A protein surface built from short helices and loops poses a mixed chemical problem. Its hydrophobic side chains reward burial, while the polar and charged groups beside them need new partners for the water they lose. Here that surface belongs to the bacterial sulfurtransferase TusB, and the binder is a nanobody.

Target sequence: MSDANFETLHIINKTFSNGALYADCCKAVLPGDAILLIESAVYSACTLQATELVELQVPLYALEVDIQARGISERIHSQVQAINDDTFVSLTCQYKKSISWF

Starting nanobody: QVQLQESGGGSVQAGGSLRLSCVASGSIFRIEMMDWYRQAPGKQRELVAGIISNGNTEYGDFVKGRFTISRDNAKNTVYLQMDSLKPEDTAVYYCAALAILSSDDISLYWGHGTQVTVSS

All structures and outcomes below are computed predictions, and real binding may differ. Residues are numbered sequentially along each chain, without an antibody numbering scheme. Every mutation is in the binder, and each mutant is compared with the parent sequence, meaning the best design so far. The starting nanobody has no reliably predicted position on the target.

## Mutant 1: positions 35, 50 and 52

Against the parent sequence, the mutant carrying Asp35 to Arg, Gly50 to Leu and Ile52 to Leu loses on predicted affinity. It reverses a charge in CDR1, the first binding loop, and adds bulk in CDR2. Neither sequence can be placed reliably, so no contact explains the loss, and the mutations are dropped.

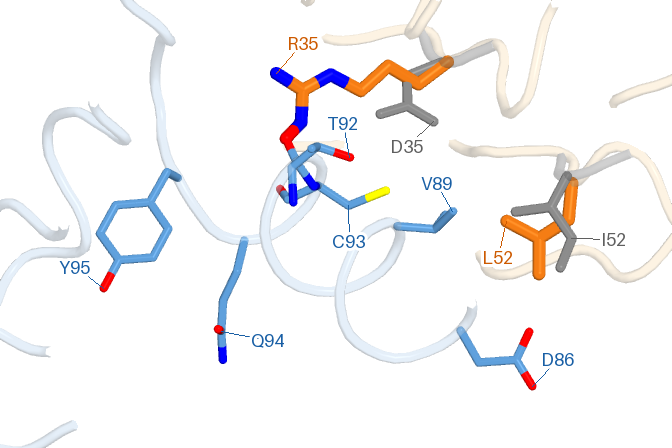
Asp35 to Arg and Ile52 to Leu near target Asp86, Val89 and Tyr95, with the old binder laid onto the new pose, old side chains gray, new ones orange and target residues blue. Here and below, any dashes link polar atoms that lie close in one sampled model; the discussion ignores those that don't recur across predictions.

## Mutant 2: positions 35, 57 and 58

For Asp35 to Trp in CDR1, with Thr57 to Glu and Glu58 to His in CDR2, the predicted outcome is a loss of affinity. The binding geometry remains uncertain, leaving the cause unknown. The starting sequence stays.

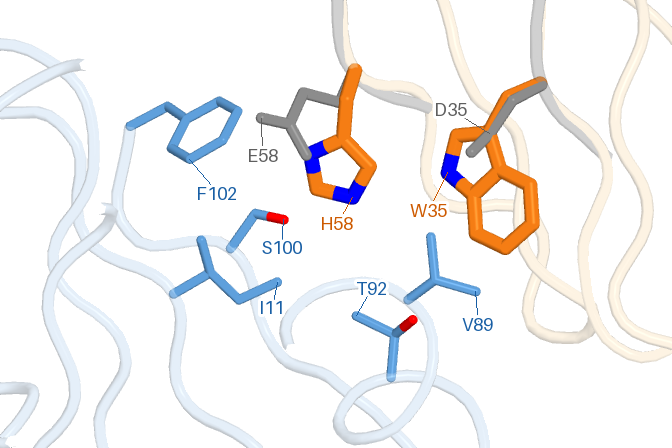
Glu58 to His and Asp35 to Trp near target Ile11, Val89 and Phe102, with the old binder laid onto the new pose.

## Mutant 3: position 33

With Met33 to Ser in place, the target is expected to be engaged about as well as by the parent sequence. Trading a long hydrophobic CDR1 side chain for a small hydroxyl leaves the pose unresolved, and the mutation is not adopted.

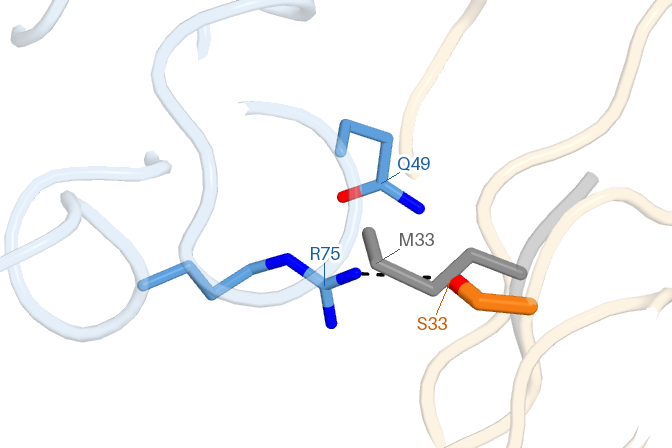
Met33 to Ser with target Gln49 and Arg75.

## Mutant 4: position 32

The binding prediction for Glu32 to Asn is a gain. The nanobody now takes a defined position, with Asn32 of CDR1 lying against target Phe16 and hydrogen bonding to target Gln49. A neutral amide plausibly suits this spot because it is cheaper to bury than a carboxylate and can both donate and accept hydrogen bonds. This mutant becomes the parent sequence.

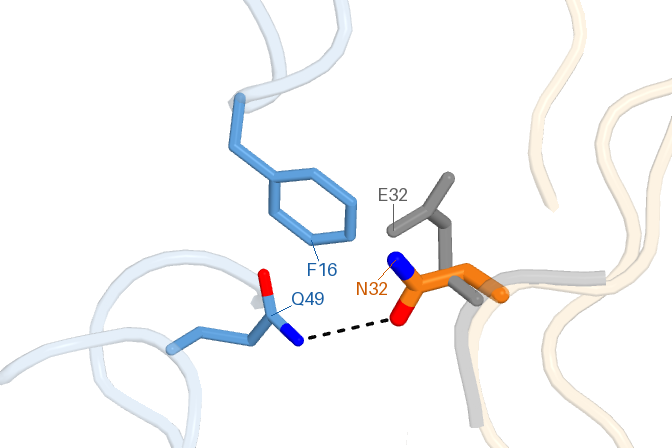
Glu32 to Asn with target Phe16 and Gln49.

## Mutant 5: positions 50, 107 and 108

Together, Gly50 to Tyr, Ser107 to Arg and Leu108 to Ile are predicted to be strongly detrimental to binding. In the parent sequence, Gly50 grazes target Leu48 and Arg75, while in CDR3 Ser107 brushes target Tyr43 and Leu108 makes a backbone hydrogen bond to it. The mutant loses its defined pose and is discarded. An aromatic ring in place of glycine may crowd the interface, although the three effects cannot be separated.

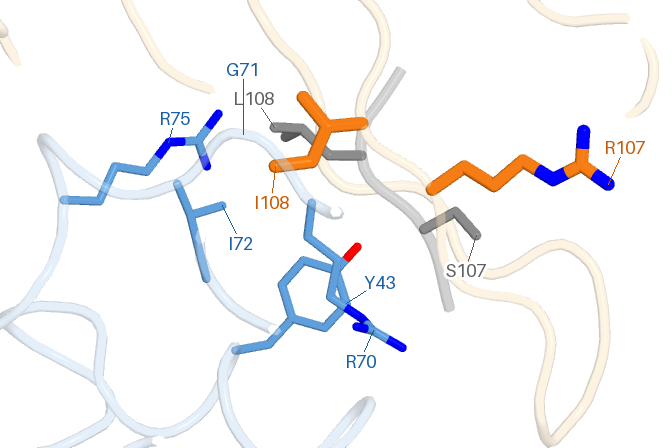
Leu108 to Ile and Ser107 to Arg with target Tyr43, Ile72 and Arg75.

## Mutant 6: an amide at position 35

Against the parent sequence, the Asp35 to Asn mutant loses heavily on predicted affinity. Asp35 forms a salt bridge with target Arg75, whereas the mutant has no dependable pose. Asparagine keeps nearly the same shape without the charge, which suggests that the charge is what matters. Asp35 stays.

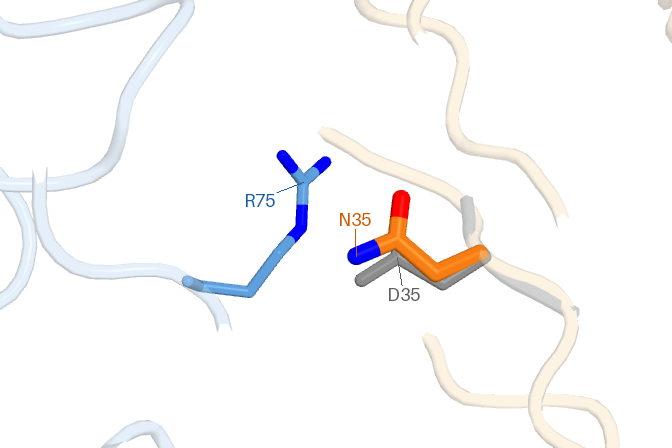
Asp35 to Asn beside target Arg75, with the mutant laid onto the parent's pose.

## Mutant 7: a hydroxyl at position 35

For Asp35 to Thr, the predicted outcome is a large loss of affinity. Threonine can hydrogen bond but cannot form the ion pair with target Arg75, and the pose again becomes uncertain. Two different neutral replacements now point to a need for the carboxylate, which is retained.

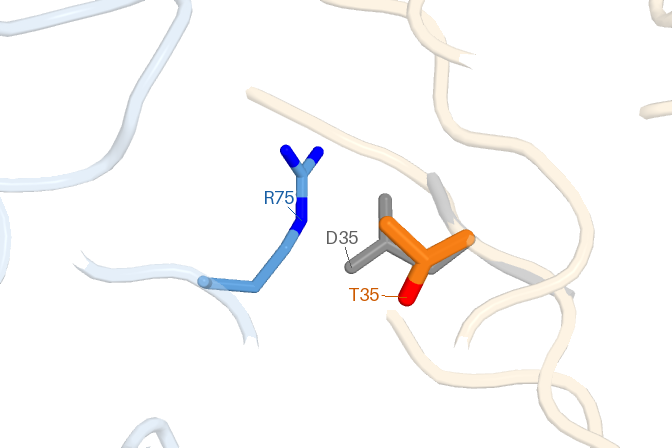
Asp35 to Thr beside target Arg75, with the mutant laid onto the parent's pose.

## Mutant 8: positions 50, 52 and 98

With Gly50 to Glu, Ile52 to Val and Leu98 to Glu in place, modelled engagement is far worse than for the parent sequence. Ile52 rests on target Leu48 in the parent, and Leu98 of CDR3 on target Phe16 and Tyr43. The mutant cannot be placed reliably and is rejected. Burying two new carboxylates beside hydrophobic groups is a likely cost.

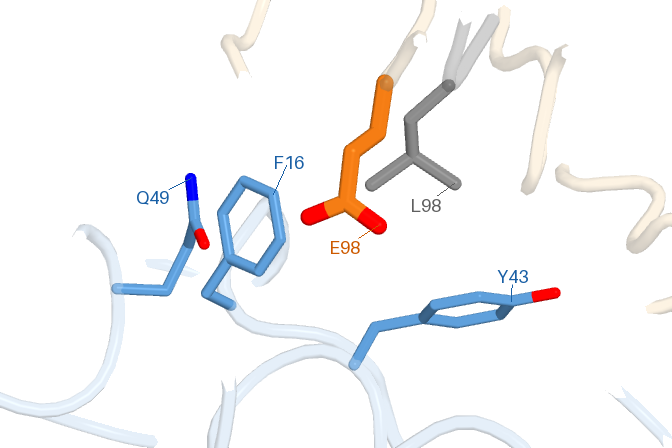
Leu98 to Glu with target Phe16, Tyr43 and Gln49.

## Mutant 9: positions 29 and 50

The binding prediction for Phe29 to Ser with Gly50 to Ala is a loss. Phe29 in CDR1 has no consistent target contact, whereas Gly50 lies just within reach of target Leu48 and Arg75. The mutant's pose is uncertain, perhaps because even a methyl group at position 50 disturbs the fit. The pair is not kept.

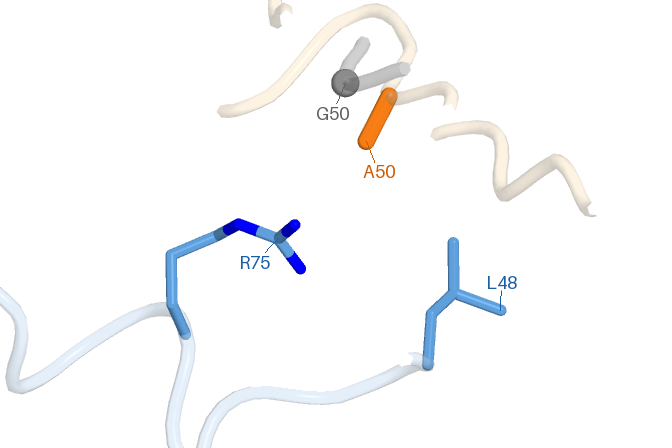
Gly50 to Ala with target Leu48 and Arg75.

## Mutant 10: positions 57, 103 and 107

Together, Thr57 to Gly, Ser103 to Asn and Ser107 to Asn are predicted to be neutral for binding. Before and after, positions 57 and 107 only skim target Leu48 and Tyr43, respectively. Position 103 in CDR3 gives up a backbone hydrogen bond to target Ser17, while binder Met33 and Asp35 gain packing against target Cys46 and Arg75. These shifts may offset one another, and the parent sequence stands.

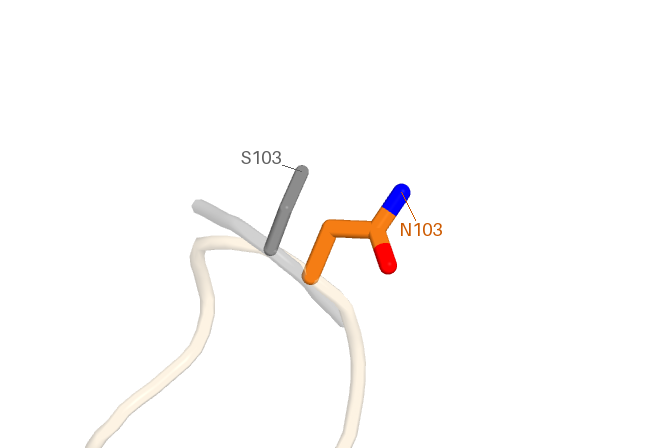
Ser103 to Asn, with no target residue near enough to be drawn.

## Mutant 11: positions 50, 100 and 106

Against the parent sequence, the combination of Gly50 to Asp, Ile100 to Asn and Ile106 to Asn loses heavily on predicted affinity. In the parent's CDR3, Ile106 sits against target Thr15 and Ile100 lightly meets target Ser17. Making both polar, while adding a charge near target Leu48, probably weakens nonpolar contact. No clear pose remains, and the mutations are dropped.

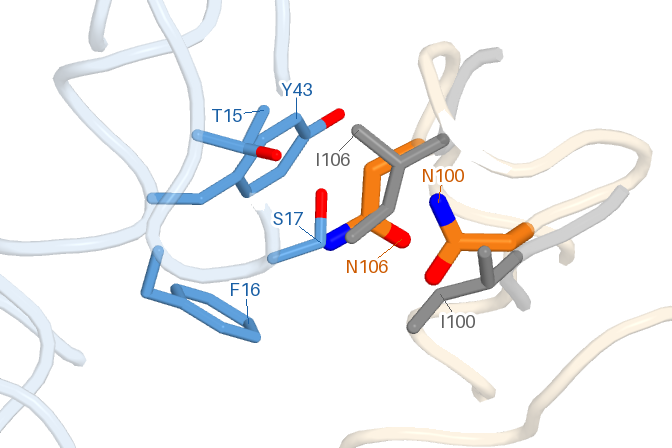
Ile106 to Asn and Ile100 to Asn near target Thr15, Phe16, Ser17 and Tyr43, with the mutant laid onto the parent's pose.

## Mutant 12: positions 56, 103 and 108

For Asn56 to Phe, Ser103 to Gly and Leu108 to Pro, the predicted outcome is a large loss of affinity. Asn56 of CDR2 only grazes target Leu48, but Ser103 and Leu108 make backbone hydrogen bonds to target Ser17 and Tyr43. Glycine loosens a backbone, and proline restricts it and lacks an amide hydrogen, so a distorted CDR3 may explain why the pose is lost. The mutant is set aside.

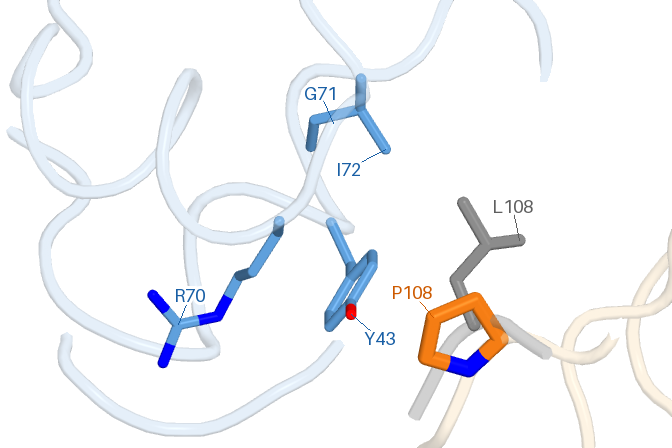
Leu108 to Pro with target Tyr43, Gly71 and Ile72.

## Mutant 13: positions 32, 50 and 52

With Asn32 to Phe, Gly50 to Ser and Ile52 to Leu in place, the target is expected to be engaged far less well. Phenylalanine cannot reproduce the hydrogen bond from Asn32 to target Gln49, and the other mutations alter the surface facing target Leu48. Either effect could account for the unresolved pose. The parent sequence is unchanged.

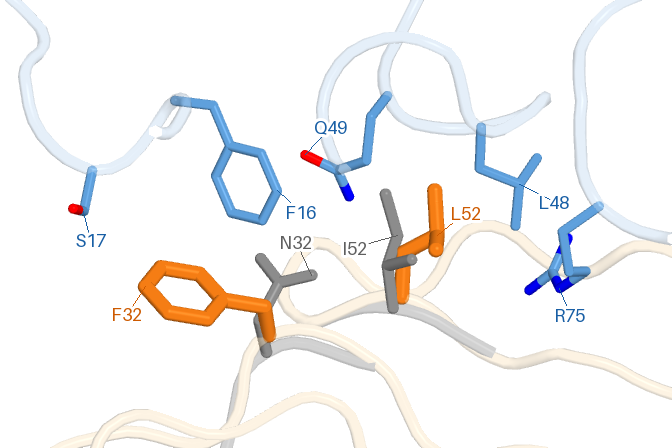
Asn32 to Phe and Ile52 to Leu near target Phe16, Leu48 and Gln49, with the mutant laid onto the parent's pose.

## Mutant 14: positions 56, 58 and 108

The binding prediction for Asn56 to Leu, Glu58 to Leu and Leu108 to Asp is a gain. Leu56 turns a glancing contact with target Leu48 into packing. Leu58 still meets that residue but gives up the glutamate's hydrogen bond to target Thr47 and salt bridge to target Arg75. Asp108 now pairs with that arginine and lies against target Ile72, while the backbone hydrogen bond to target Tyr43 passes from position 108 to binder Ile106. Binder Met33 and Leu98 also gain contact with target Leu48 and Cys46, respectively.

Better hydrophobic cover and the new ion pair plausibly outweigh the losses, though no mutation is tested alone. All three enter the parent sequence.

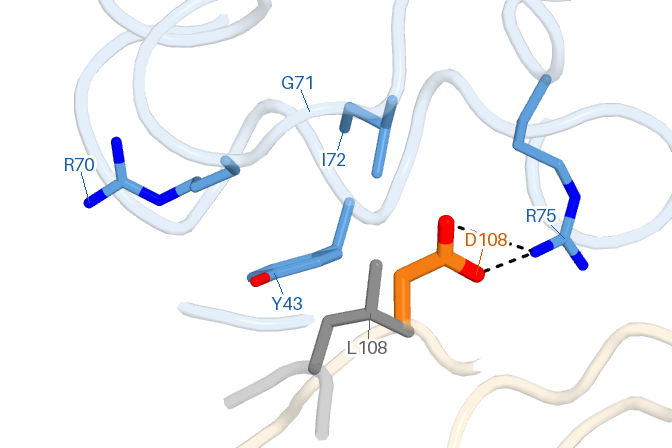
Leu108 to Asp with target Tyr43, Ile72 and Arg75.

## Mutant 15: positions 30 and 58

Arg30 to Ser with Leu58 to Glu is predicted to be beneficial for binding. Position 30 in CDR1 makes no lasting target contact in either form, and the restored Glu58 lies against target Leu48 as the leucine does. The contacts therefore do not explain the gain. Both mutations are carried forward.

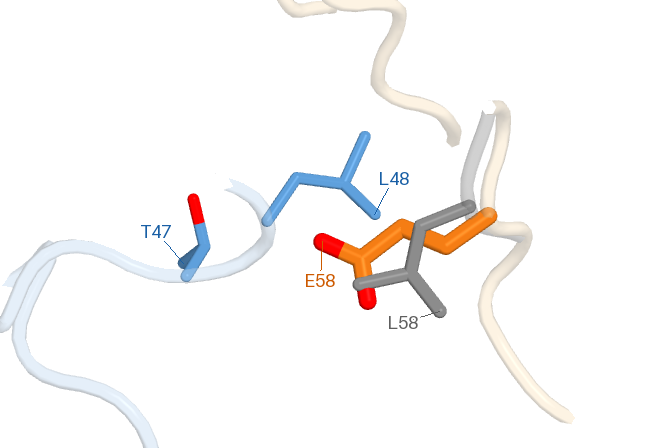
Leu58 to Glu with target Thr47 and Leu48.

## Mutant 16: positions 29, 33 and 52

Against the parent sequence, the mutant carrying Phe29 to Ser, Met33 to Ser and Ile52 to Leu wins on predicted affinity. Position 29 still has no steady partner, and Leu52 preserves the packing against target Leu48. Ser33 exchanges contact with that leucine for a hydrogen bond to target Gln49. Framework Arg45 and Leu47 now meet target Glu74 and Thr47, and binder Glu58 hydrogen bonds to target Thr51, while binder Leu98 and Asp108 lose their packing with target Tyr43 and Ile72.

This pattern suggests that the interface settles differently. Met33 to Ser is neutral in the starting sequence, so any benefit from it probably depends on context. This mutant becomes the parent sequence.

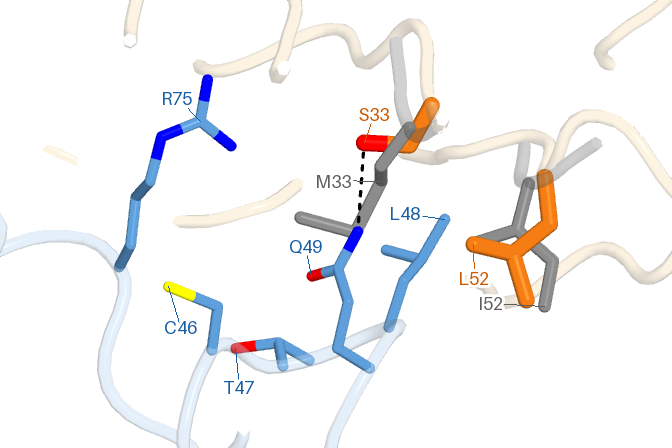
Met33 to Ser and Ile52 to Leu with target Cys46, Leu48 and Gln49.

## Mutant 17: positions 35, 50 and 103

For Asp35 to Asn, Gly50 to Ala and Ser103 to Arg, the predicted outcome is a large loss of affinity. The mutations remove a salt bridge to target Arg75, add bulk beside target Leu48, and replace a residue with backbone hydrogen bonds to target Thr15, Ser17 and Asn18. The pose becomes uncertain, as with Asp35 to Asn alone, and the mutant is rejected.

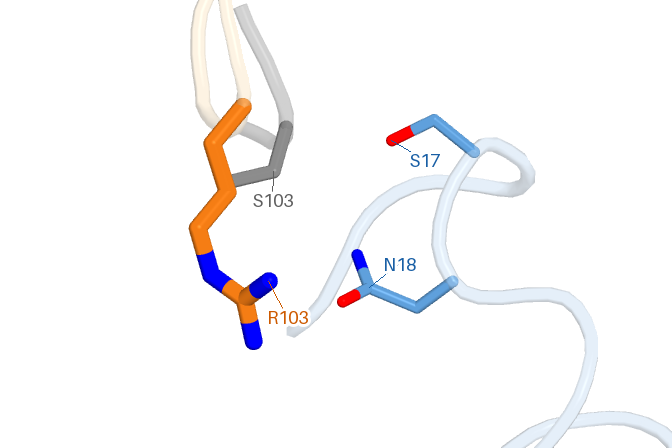
Ser103 to Arg near target Ser17 and Asn18, with the mutant laid onto the parent's pose.

## Mutant 18: positions 50 and 103

With Gly50 to Ala and Ser103 to Arg in place, modelled engagement is far worse than for the parent sequence, even with Asp35 intact. Ala50 presses against target Leu48. Arg103 keeps backbone hydrogen bonds to target Thr15 and Ser17 but only packs against target Asn18. Binder Leu98 gains contact with target Gln49, and binder Glu58 loses its bond to target Thr51. The added packing apparently fails to repay the lost hydrogen bonds, and neither mutation is kept.

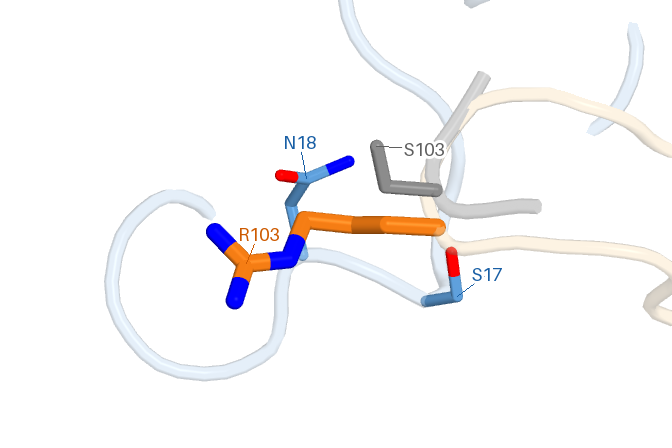
Ser103 to Arg with target Ser17 and Asn18.

## Mutant 19: positions 50 and 52

The binding prediction for Gly50 to Ala with Leu52 to Ala is a loss. Ala50 gains contact with target Leu48, but Ala52 scarcely reaches it. Binder Glu58 shifts from that leucine to target Thr47 and again loses its hydrogen bond to target Thr51. A methyl group at position 50 seems a poor substitute for a full side chain at 52, and the parent sequence stays.

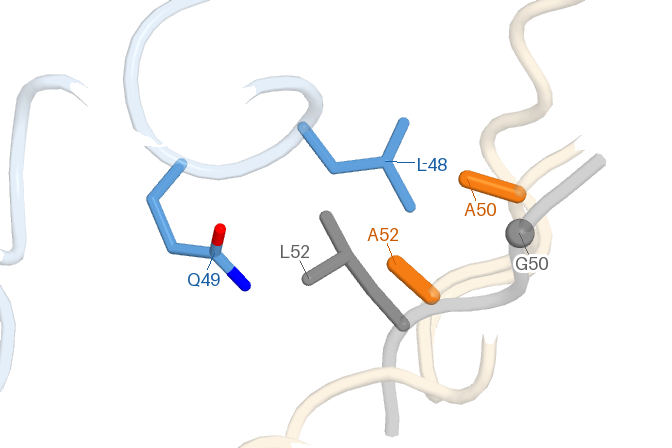
Leu52 to Ala and Gly50 to Ala with target Leu48 and Gln49.

## What the target asks of a binder

The best design is mutant 16, which is predicted to bind far better than the start, with moderate confidence in its interface. It carries Phe29 to Ser, Arg30 to Ser, Glu32 to Asn, Met33 to Ser, Ile52 to Leu, Asn56 to Leu and Leu108 to Asp.

Final sequence: QVQLQESGGGSVQAGGSLRLSCVASGSISSINSMDWYRQAPGKQRELVAGILSNGLTEYGDFVKGRFTISRDNAKNTVYLQMDSLKPEDTAVYYCAALAILSSDDISDYWGHGTQVTVSS

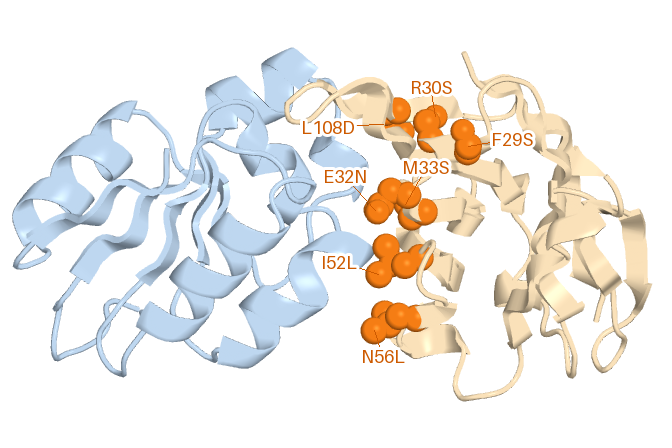
The whole final complex, with the target pale blue, the binder pale orange and side chains that differ from the start as orange spheres.

The predictions favor carboxylates at binder positions 35 and 108 to pair with target Arg75, around which binder Tyr37, Leu98 and Trp110 pack. Next to these, binder Arg45 supplies a positive charge for target Glu74. Target Leu48 is best served by aliphatic cover, such as binder Leu47 and Leu52, with binder Glu58 reaching past it to target Thr51. For target Gln49, the predictions favor small, neutral hydrogen bonding partners at binder positions 32 and 33. Along the target loop from Thr15 to Asn18, they favor hydrophobic side chains at binder positions 100 and 106 and hydrogen bonds from binder Ser103 and Asp104.

The clearest thing to avoid is removing the charge of Asp35. Gly50 is also best left alone, since every mutant that replaces it is predicted to bind worse, although always alongside other mutations. On similarly combined evidence, the predictions disfavor polar replacements for the hydrophobic residues at 98, 100 and 106, arginine at 103, and glycine or proline where the CDR3 backbone bonds to the target.